# Fitting a nanobody to a BLUF domain protein

The starting design is a nanobody whose three binding loops, the CDRs, sit against a mostly helical patch of a BLUF domain-containing protein.

Target: MSLFRIVYVSDAVGDAGVGLLPLIDIIGASDRNNRRDHVTGVLMRHDGRFFQAIEGARVDLDRLLGRLRADRRHTNIRILADLVIDQRLFPGWAMAQMDASPGLERLLSEGLDHPSASASADRIVSEASRSLAAVS

Starting nanobody: QVQLQESGGGLVQAGGSLRLSCKASGIDFDDYRMTWYRQAPGKERELVALIYNERIQITVDSVKGRFTISRDNVQNTVYLEMNNLKPEDTAVYYCNAYDFDTGEDYWGQGTQVTVSS

The two are predicted to dock like this:
Amino acid sequence: MSLFRIVYVSDAVGDAGVGLLPLIDIIGASDRNNRRDHVTGVLMRHDGRFFQAIEGARVDLDRLLGRLRADRRHTNIRILADLVIDQRLFPGWAMAQMDASPGLERLLSEGLDHPSASASADRIVSEASRSLAAVS
Amino acid sequence: QVQLQESGGGLVQAGGSLRLSCKASGIDFDDYRMTWYRQAPGKERELVALIYNERIQITVDSVKGRFTISRDNVQNTVYLEMNNLKPEDTAVYYCNAYDFDTGEDYWGQGTQVTVSS
Repeated sequence: MSLFRIVYVSDAVGDAGVGLLPLIDIIGASDRNNRRDHVTGVLMRHDGRFFQAIEGARVDLDRLLGRLRADRRHTNIRILADLVIDQRLFPGWAMAQMDASPGLERLLSEGLDHPSASASADRIVSEASRSLAAVS
Repeated sequence: QVQLQESGGGLVQAGGSLRLSCKASGIDFDDYRMTWYRQAPGKERELVALIYNERIQITVDSVKGRFTISRDNVQNTVYLEMNNLKPEDTAVYYCNAYDFDTGEDYWGQGTQVTVSS
């Protein structure tokens, strides 16, 4: 059974970009749905935008992406990576929440059309995985 | 079917402590954000603390270091430990459950906390 990782950036709508309760509610809903669907991942929020990596089987990720595109708390989803993977980077984390890294801040400031954007996204995801492993 | 019942309020001297309880029925805590709000006379209801799972426990700045939120999944109860109470903590304290799936809120009837100087 093949595993996949999708990495995307989106624009938060309204209070979802700054509010404490909206962020907790996004994390809670994602955690609940991802436990059900055997999806793992990480979420960061910075400057009114979300960066998310999600991992799982193709069918489950495609269904999740459909829900994400319909979710009114964000818009303008831009896929930075969609890869076949050998192993999850976020095992045991249905939805890890992390502060934005300096790498994410640079990615967002340089723009998602920049030639290095996909490589930057991969580094951000790898760094996040190492950070979560260090605290477990 | 969701029901929330607060208890543990009362009259206490400044500097004292209280433990509020919110007994919940009809919910699985992993599917809900549990929150304590409070409302003083003439003021808007305000957030005090929230808990979701064992990793996310947050208190607002005005009570940080004095109040602690926790939960017991076996007793299906959320707690608010309130230490070093001040007269400005006087309010009715409400328990709230937010369903991540439906977006519905459920509220208890509240419990009065009165802190005398």

Numbering runs sequentially along each chain, without an antibody scheme, and residues are the nanobody's unless marked as the target's. Every structure and outcome here comes from prediction, and none was measured.

In CDR1, D31 forms a salt bridge with target R32, and R33 forms one with target D25 while touching target L21. In CDR2, L50 and I58 cover target I24, Y52 hydrogen-bonds to target D31, and R55 reaches target W93. CDR3 rests Y98 against target D25, F100 across target D25, G28 and A29, and D101 against target R32.

Each variant is built on, and compared with, the best design so far: the incumbent.

## 1. Y98→R

Problem: What does Y98→R do in CDR3?

Solution: It comes out behind in the prediction. Tyrosine lay against target D25, whereas arginine only grazes it, despite their opposite charges. R55 gains a salt bridge to target D31 elsewhere, but that apparently does not compensate.

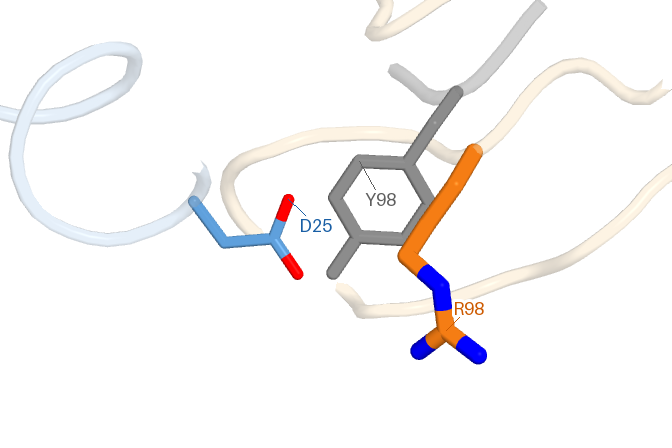
Y98→R beside target D25, with the old side chain in gray, the new one in orange and the target's residues in blue. These views use one predicted model apiece and draw its polar contacts as dashes; the text goes by what most predictions agree on, which may be fewer bonds.

## 2. R55→N + F100→Y + D101→S

Problem: How does R55→N + F100→Y + D101→S, spanning CDR2 and CDR3, fare?

Solution: The calculation strongly disfavors it. The positions that met target W93, G28 and R32 all change, and the model cannot place the result reliably. Losing the acid beside target R32 may matter, but no mutation is isolated.

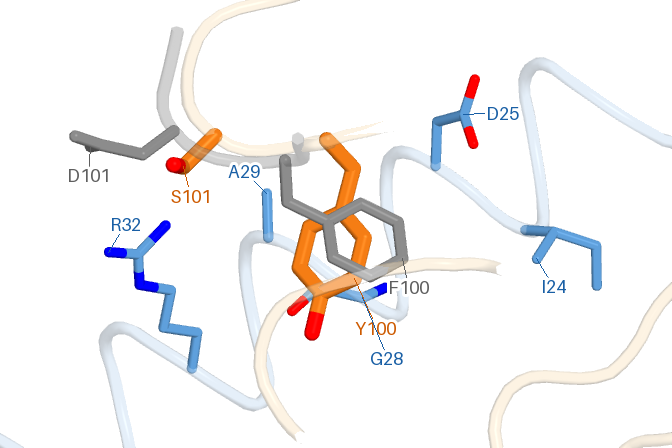
F100→Y and D101→S, laid onto the earlier pose, near target D25, G28, A29 and R32.

## 3. I58→A + F100→R + D101→E

Problem: What about I58→A in CDR2 with F100→R + D101→E in CDR3?

Solution: The set is predicted to impair binding, and its pose is uncertain. Alanine offers less to target L20 and I24 than isoleucine did, while arginine replaces the ring over target G28 and A29 with a flexible, charged chain. Either could contribute, as could the longer acid.

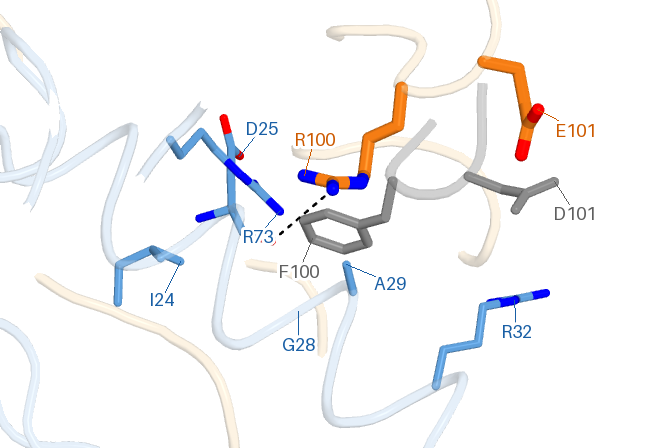
F100→R and D101→E near target D25, G28, A29 and R32.

## 4. E54→P

Problem: How does CDR2 respond to E54→P?

Solution: This variant comes out behind, with no dependable pose. E54 had no lasting hold on the target, so contacts do not explain the result.

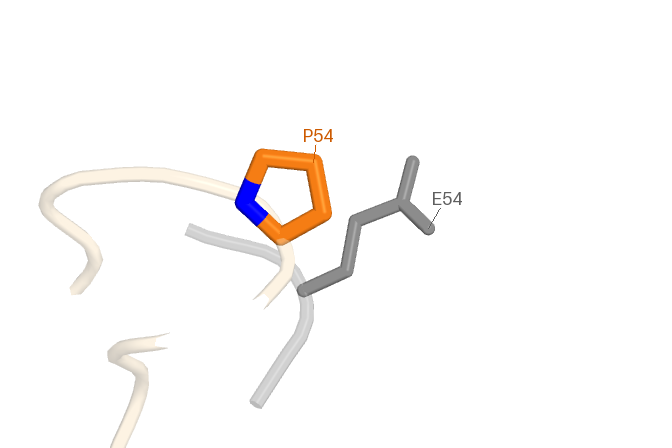
E54→P, with no target residue close enough to be drawn.

## 5. R55→K + D99→E + F100→L

Problem: What follows from R55→K + D99→E + F100→L?

Solution: The prediction is about level, so the incumbent stays. The nanobody shifts: L100 meets target R32 instead of target D25, G28 and A29, while K55 and E99 make no stable contact. Y52 moves its hydrogen bond from target D31 to target D25, and N53 takes over at target D31. Gains and losses seem to cancel.

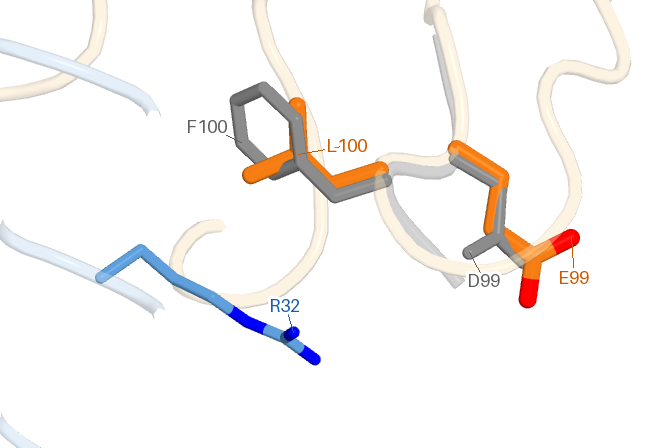
F100→L and D99→E near target R32, with the old binder laid onto the new pose.

## 6. Y98→T

Problem: How does Y98→T, a smaller hydroxyl-bearing residue in CDR3, compare?

Solution: The calculation disfavors it and leaves its placement unsettled. Threonine may be too short to replace the ring's contact with target D25.

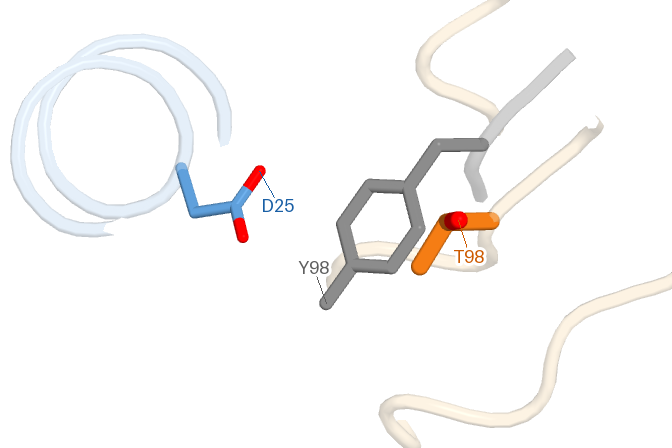
Y98→T beside target D25.

## 7. E54→P + I56→R

Problem: What happens with E54→P + I56→R in CDR2?

Solution: The pair is predicted to improve binding and becomes the incumbent. I56 brushed target I24 and I27; R56 instead lightly touches target W93, M95, A96 and Q97. Y52 gives up target G28 and D31 for the nonpolar target I24 and I27, and framework L47 meets target L21.

P54 still has no consistent contact. Since proline alone fell behind, R56 appears to make the difference, though it may need that partner.

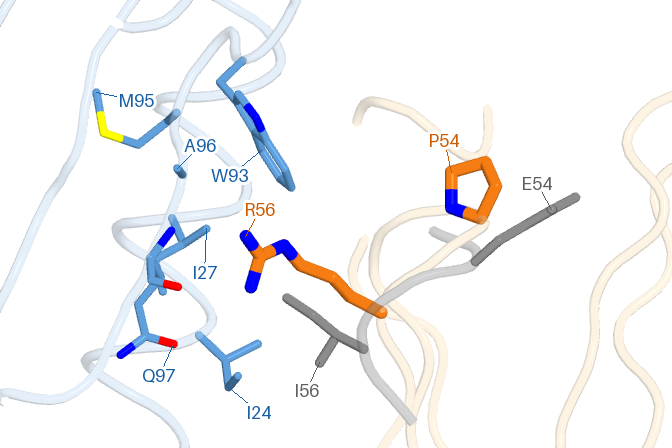
I56→R and E54→P, with target I24, I27, W93, M95, A96 and Q97.

## 8. R33→E + L50→M + D101→N

Problem: How does R33→E + L50→M + D101→N, one mutation per CDR, perform?

Solution: It falls far behind in the prediction, without a trustworthy pose. R33 paired with target D25, which glutamate would likely repel, and neutral asparagine cannot keep D101's salt bridge to target R32. L50 only skimmed target L21 and I24. The charges are the likelier cause, although the three effects cannot be separated.

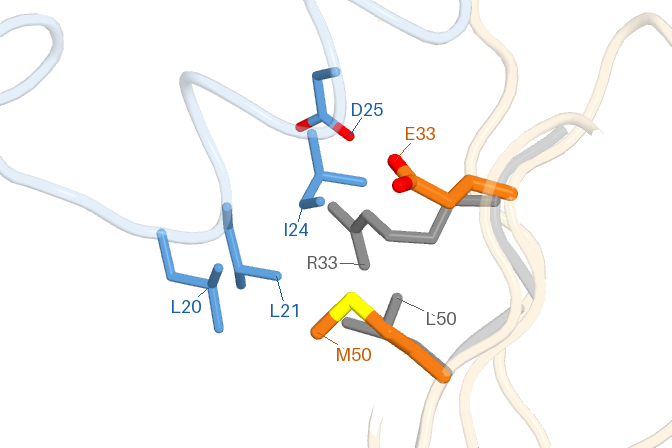
R33→E and L50→M, laid onto the earlier pose, near target L20, L21, I24 and D25.

## 9. Y52→F + I58→W + F100→Y

Problem: What comes of the aromatic substitutions Y52→F + I58→W + F100→Y?

Solution: The calculation favors them, and all three carry forward. F52 keeps target I24 and I27, nonpolar partners with little use for a hydroxyl. W58 retains target L20 but loses target I24, and Y100 covers the same residues as F100.

Nearby, D30 gains target R32, and N53 trades its hydrogen bond to target D31 for one to the backbone of target G28. L47 loses target L21. The credit belongs to the set.

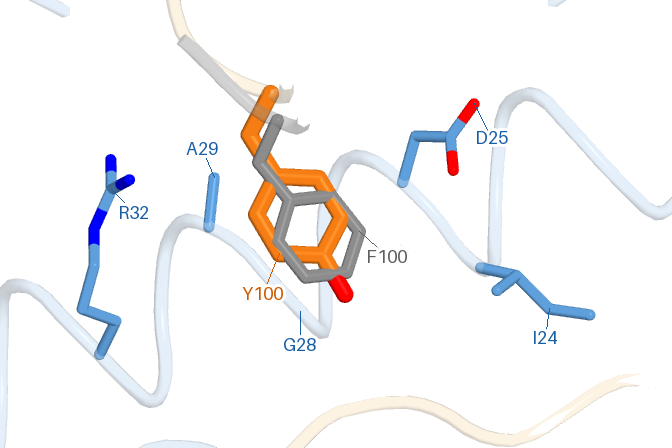
F100→Y near target D25, G28, A29 and R32.

## 10. D28→T + N53→Y + R55→N

Problem: Does D28→T + N53→Y + R55→N, in CDR1 and CDR2, change the picture?

Solution: Predicted binding hardly moves, and the incumbent stands. Positions 28 and 55 have no regular contact before or after. Y53 loses asparagine's backbone hydrogen bond but extends to target R32 and R35, while D30 leaves target R32. This looks like an even trade.

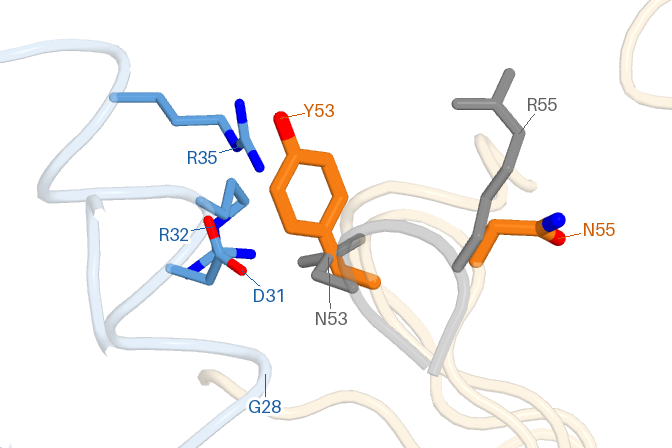
N53→Y and R55→N, with target G28, D31, R32 and R35.

## 11. D31→N + N53→Y

Problem: What if the mutations are D31→N + N53→Y?

Solution: This pair is predicted to impair binding. D31's salt bridge to target R32 fades to a glancing touch, and Y53 leaves target G28 and D31 for target R35. Because Y53 was tolerated in variant 10, the lost charge is the likelier cause.

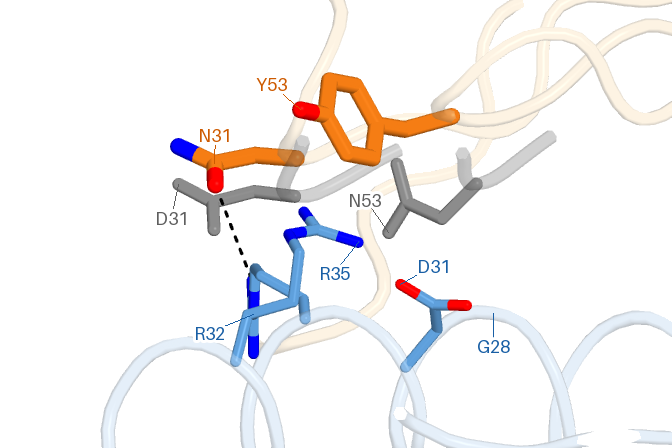
N53→Y and D31→N, with target G28, D31, R32 and R35.

## 12. Y98→H

Problem: Where does Y98→H in CDR3 land?

Solution: It comes out ahead in the prediction and becomes the incumbent. Where tyrosine simply leaned on target D25, histidine hydrogen-bonds to it, and L47 regains target L21. A compact ring may position its donor better than long arginine or short threonine, though those were tried in the starting design.

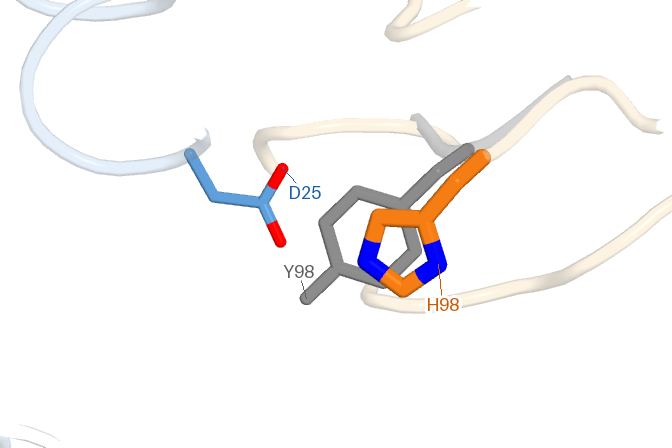
Y98→H beside target D25.

## 13. D30→E

Problem: What does lengthening a CDR1 acid with D30→E do?

Solution: The calculation heavily disfavors it, and the pose becomes unreliable. D30 touched target R32 and formed a salt bridge with target R35. Glutamate keeps the charge, which suggests that reach or loop geometry matters here.

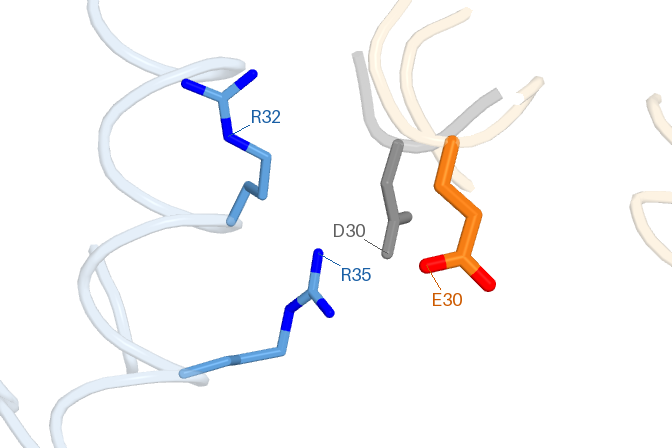
D30→E, laid onto the earlier pose, near target R32 and R35.

## 14. D28→T + N53→Y + R55→N

Problem: How does D28→T + N53→Y + R55→N behave with H98 present?

Solution: The prediction is again roughly a tie, so nothing carries forward. T28 and N55 stay unengaged, and Y53 swaps the backbone hydrogen bond for contact across target G28, D31, R32 and R35. That breadth may offset D30 losing both target arginines and L47 losing target L21.

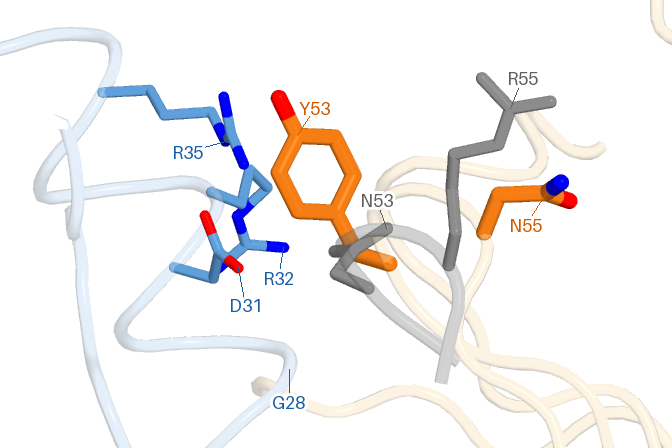
N53→Y and R55→N, with target G28, D31, R32 and R35.

## 15. N53→R + Y100→L

Problem: What is the effect of N53→R in CDR2 with Y100→L in CDR3?

Solution: The pair is predicted to impair binding severely, and the model finds no convincing placement. N53's hydrogen bond to target G28 and Y100's ring over target D25, G28 and A29 are both replaced. Each position tolerated change in other variants, so arginine's charge near target R32 and R35, or the combination, may be responsible.

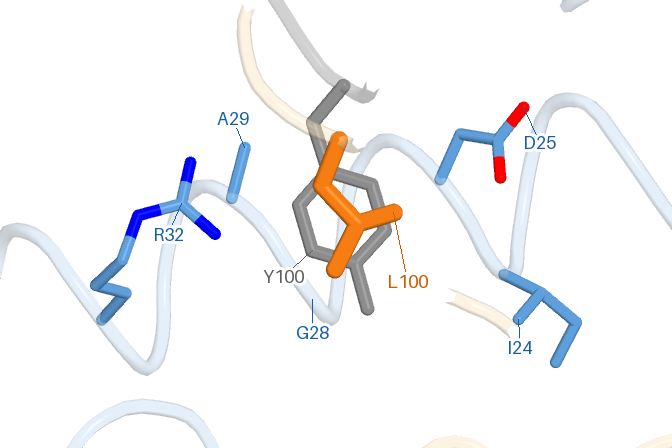
Y100→L near target D25, G28, A29 and R32.

## What this target wants

The best design is variant 12, carrying Y52→F + E54→P + I56→R + I58→W + Y98→H + F100→Y. It comes out far ahead of the start in the prediction, with a confidently modelled interface.

Final nanobody: QVQLQESGGGLVQAGGSLRLSCKASGIDFDDYRMTWYRQAPGKERELVALIFNPRRQWTVDSVKGRFTISRDNVQNTVYLEMNNLKPEDTAVYYCNAHDYDTGEDYWGQGTQVTVSS

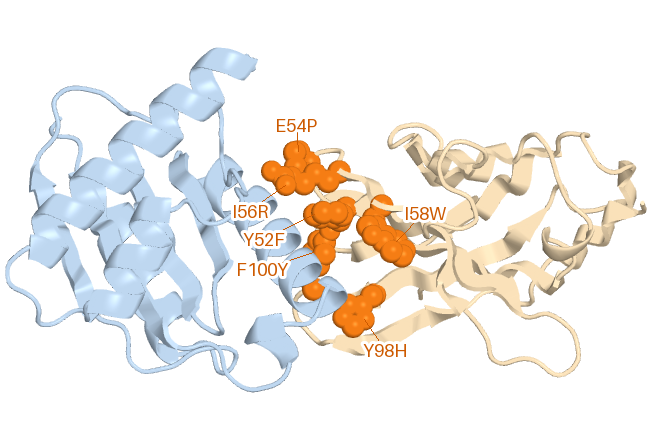
The final complex, with the target in pale blue, the nanobody in pale orange and the side chains that differ from the start as orange spheres.

The predictions favor matching each part of the target's helical face. Target R32 and R35 take acids, with aspartates at nanobody positions 30, 31 and 101. Target D25 takes a salt bridge from R33 and a hydrogen bond from H98. The nonpolar target L20, L21, I24 and I27 suit L47, L50, F52 and W58. The small target G28 and A29 leave room for a ring at position 100, with N53 bonding to the exposed backbone. P54 is favored together with R56, while positions 28 and 55 appear tolerant.

The calculations argue against lengthening D30, placing arginine or threonine at 98, and introducing P54 alone. Less directly, since those mutations came in groups, they also discourage neutralizing D31 or D101 and reversing the charge of R33.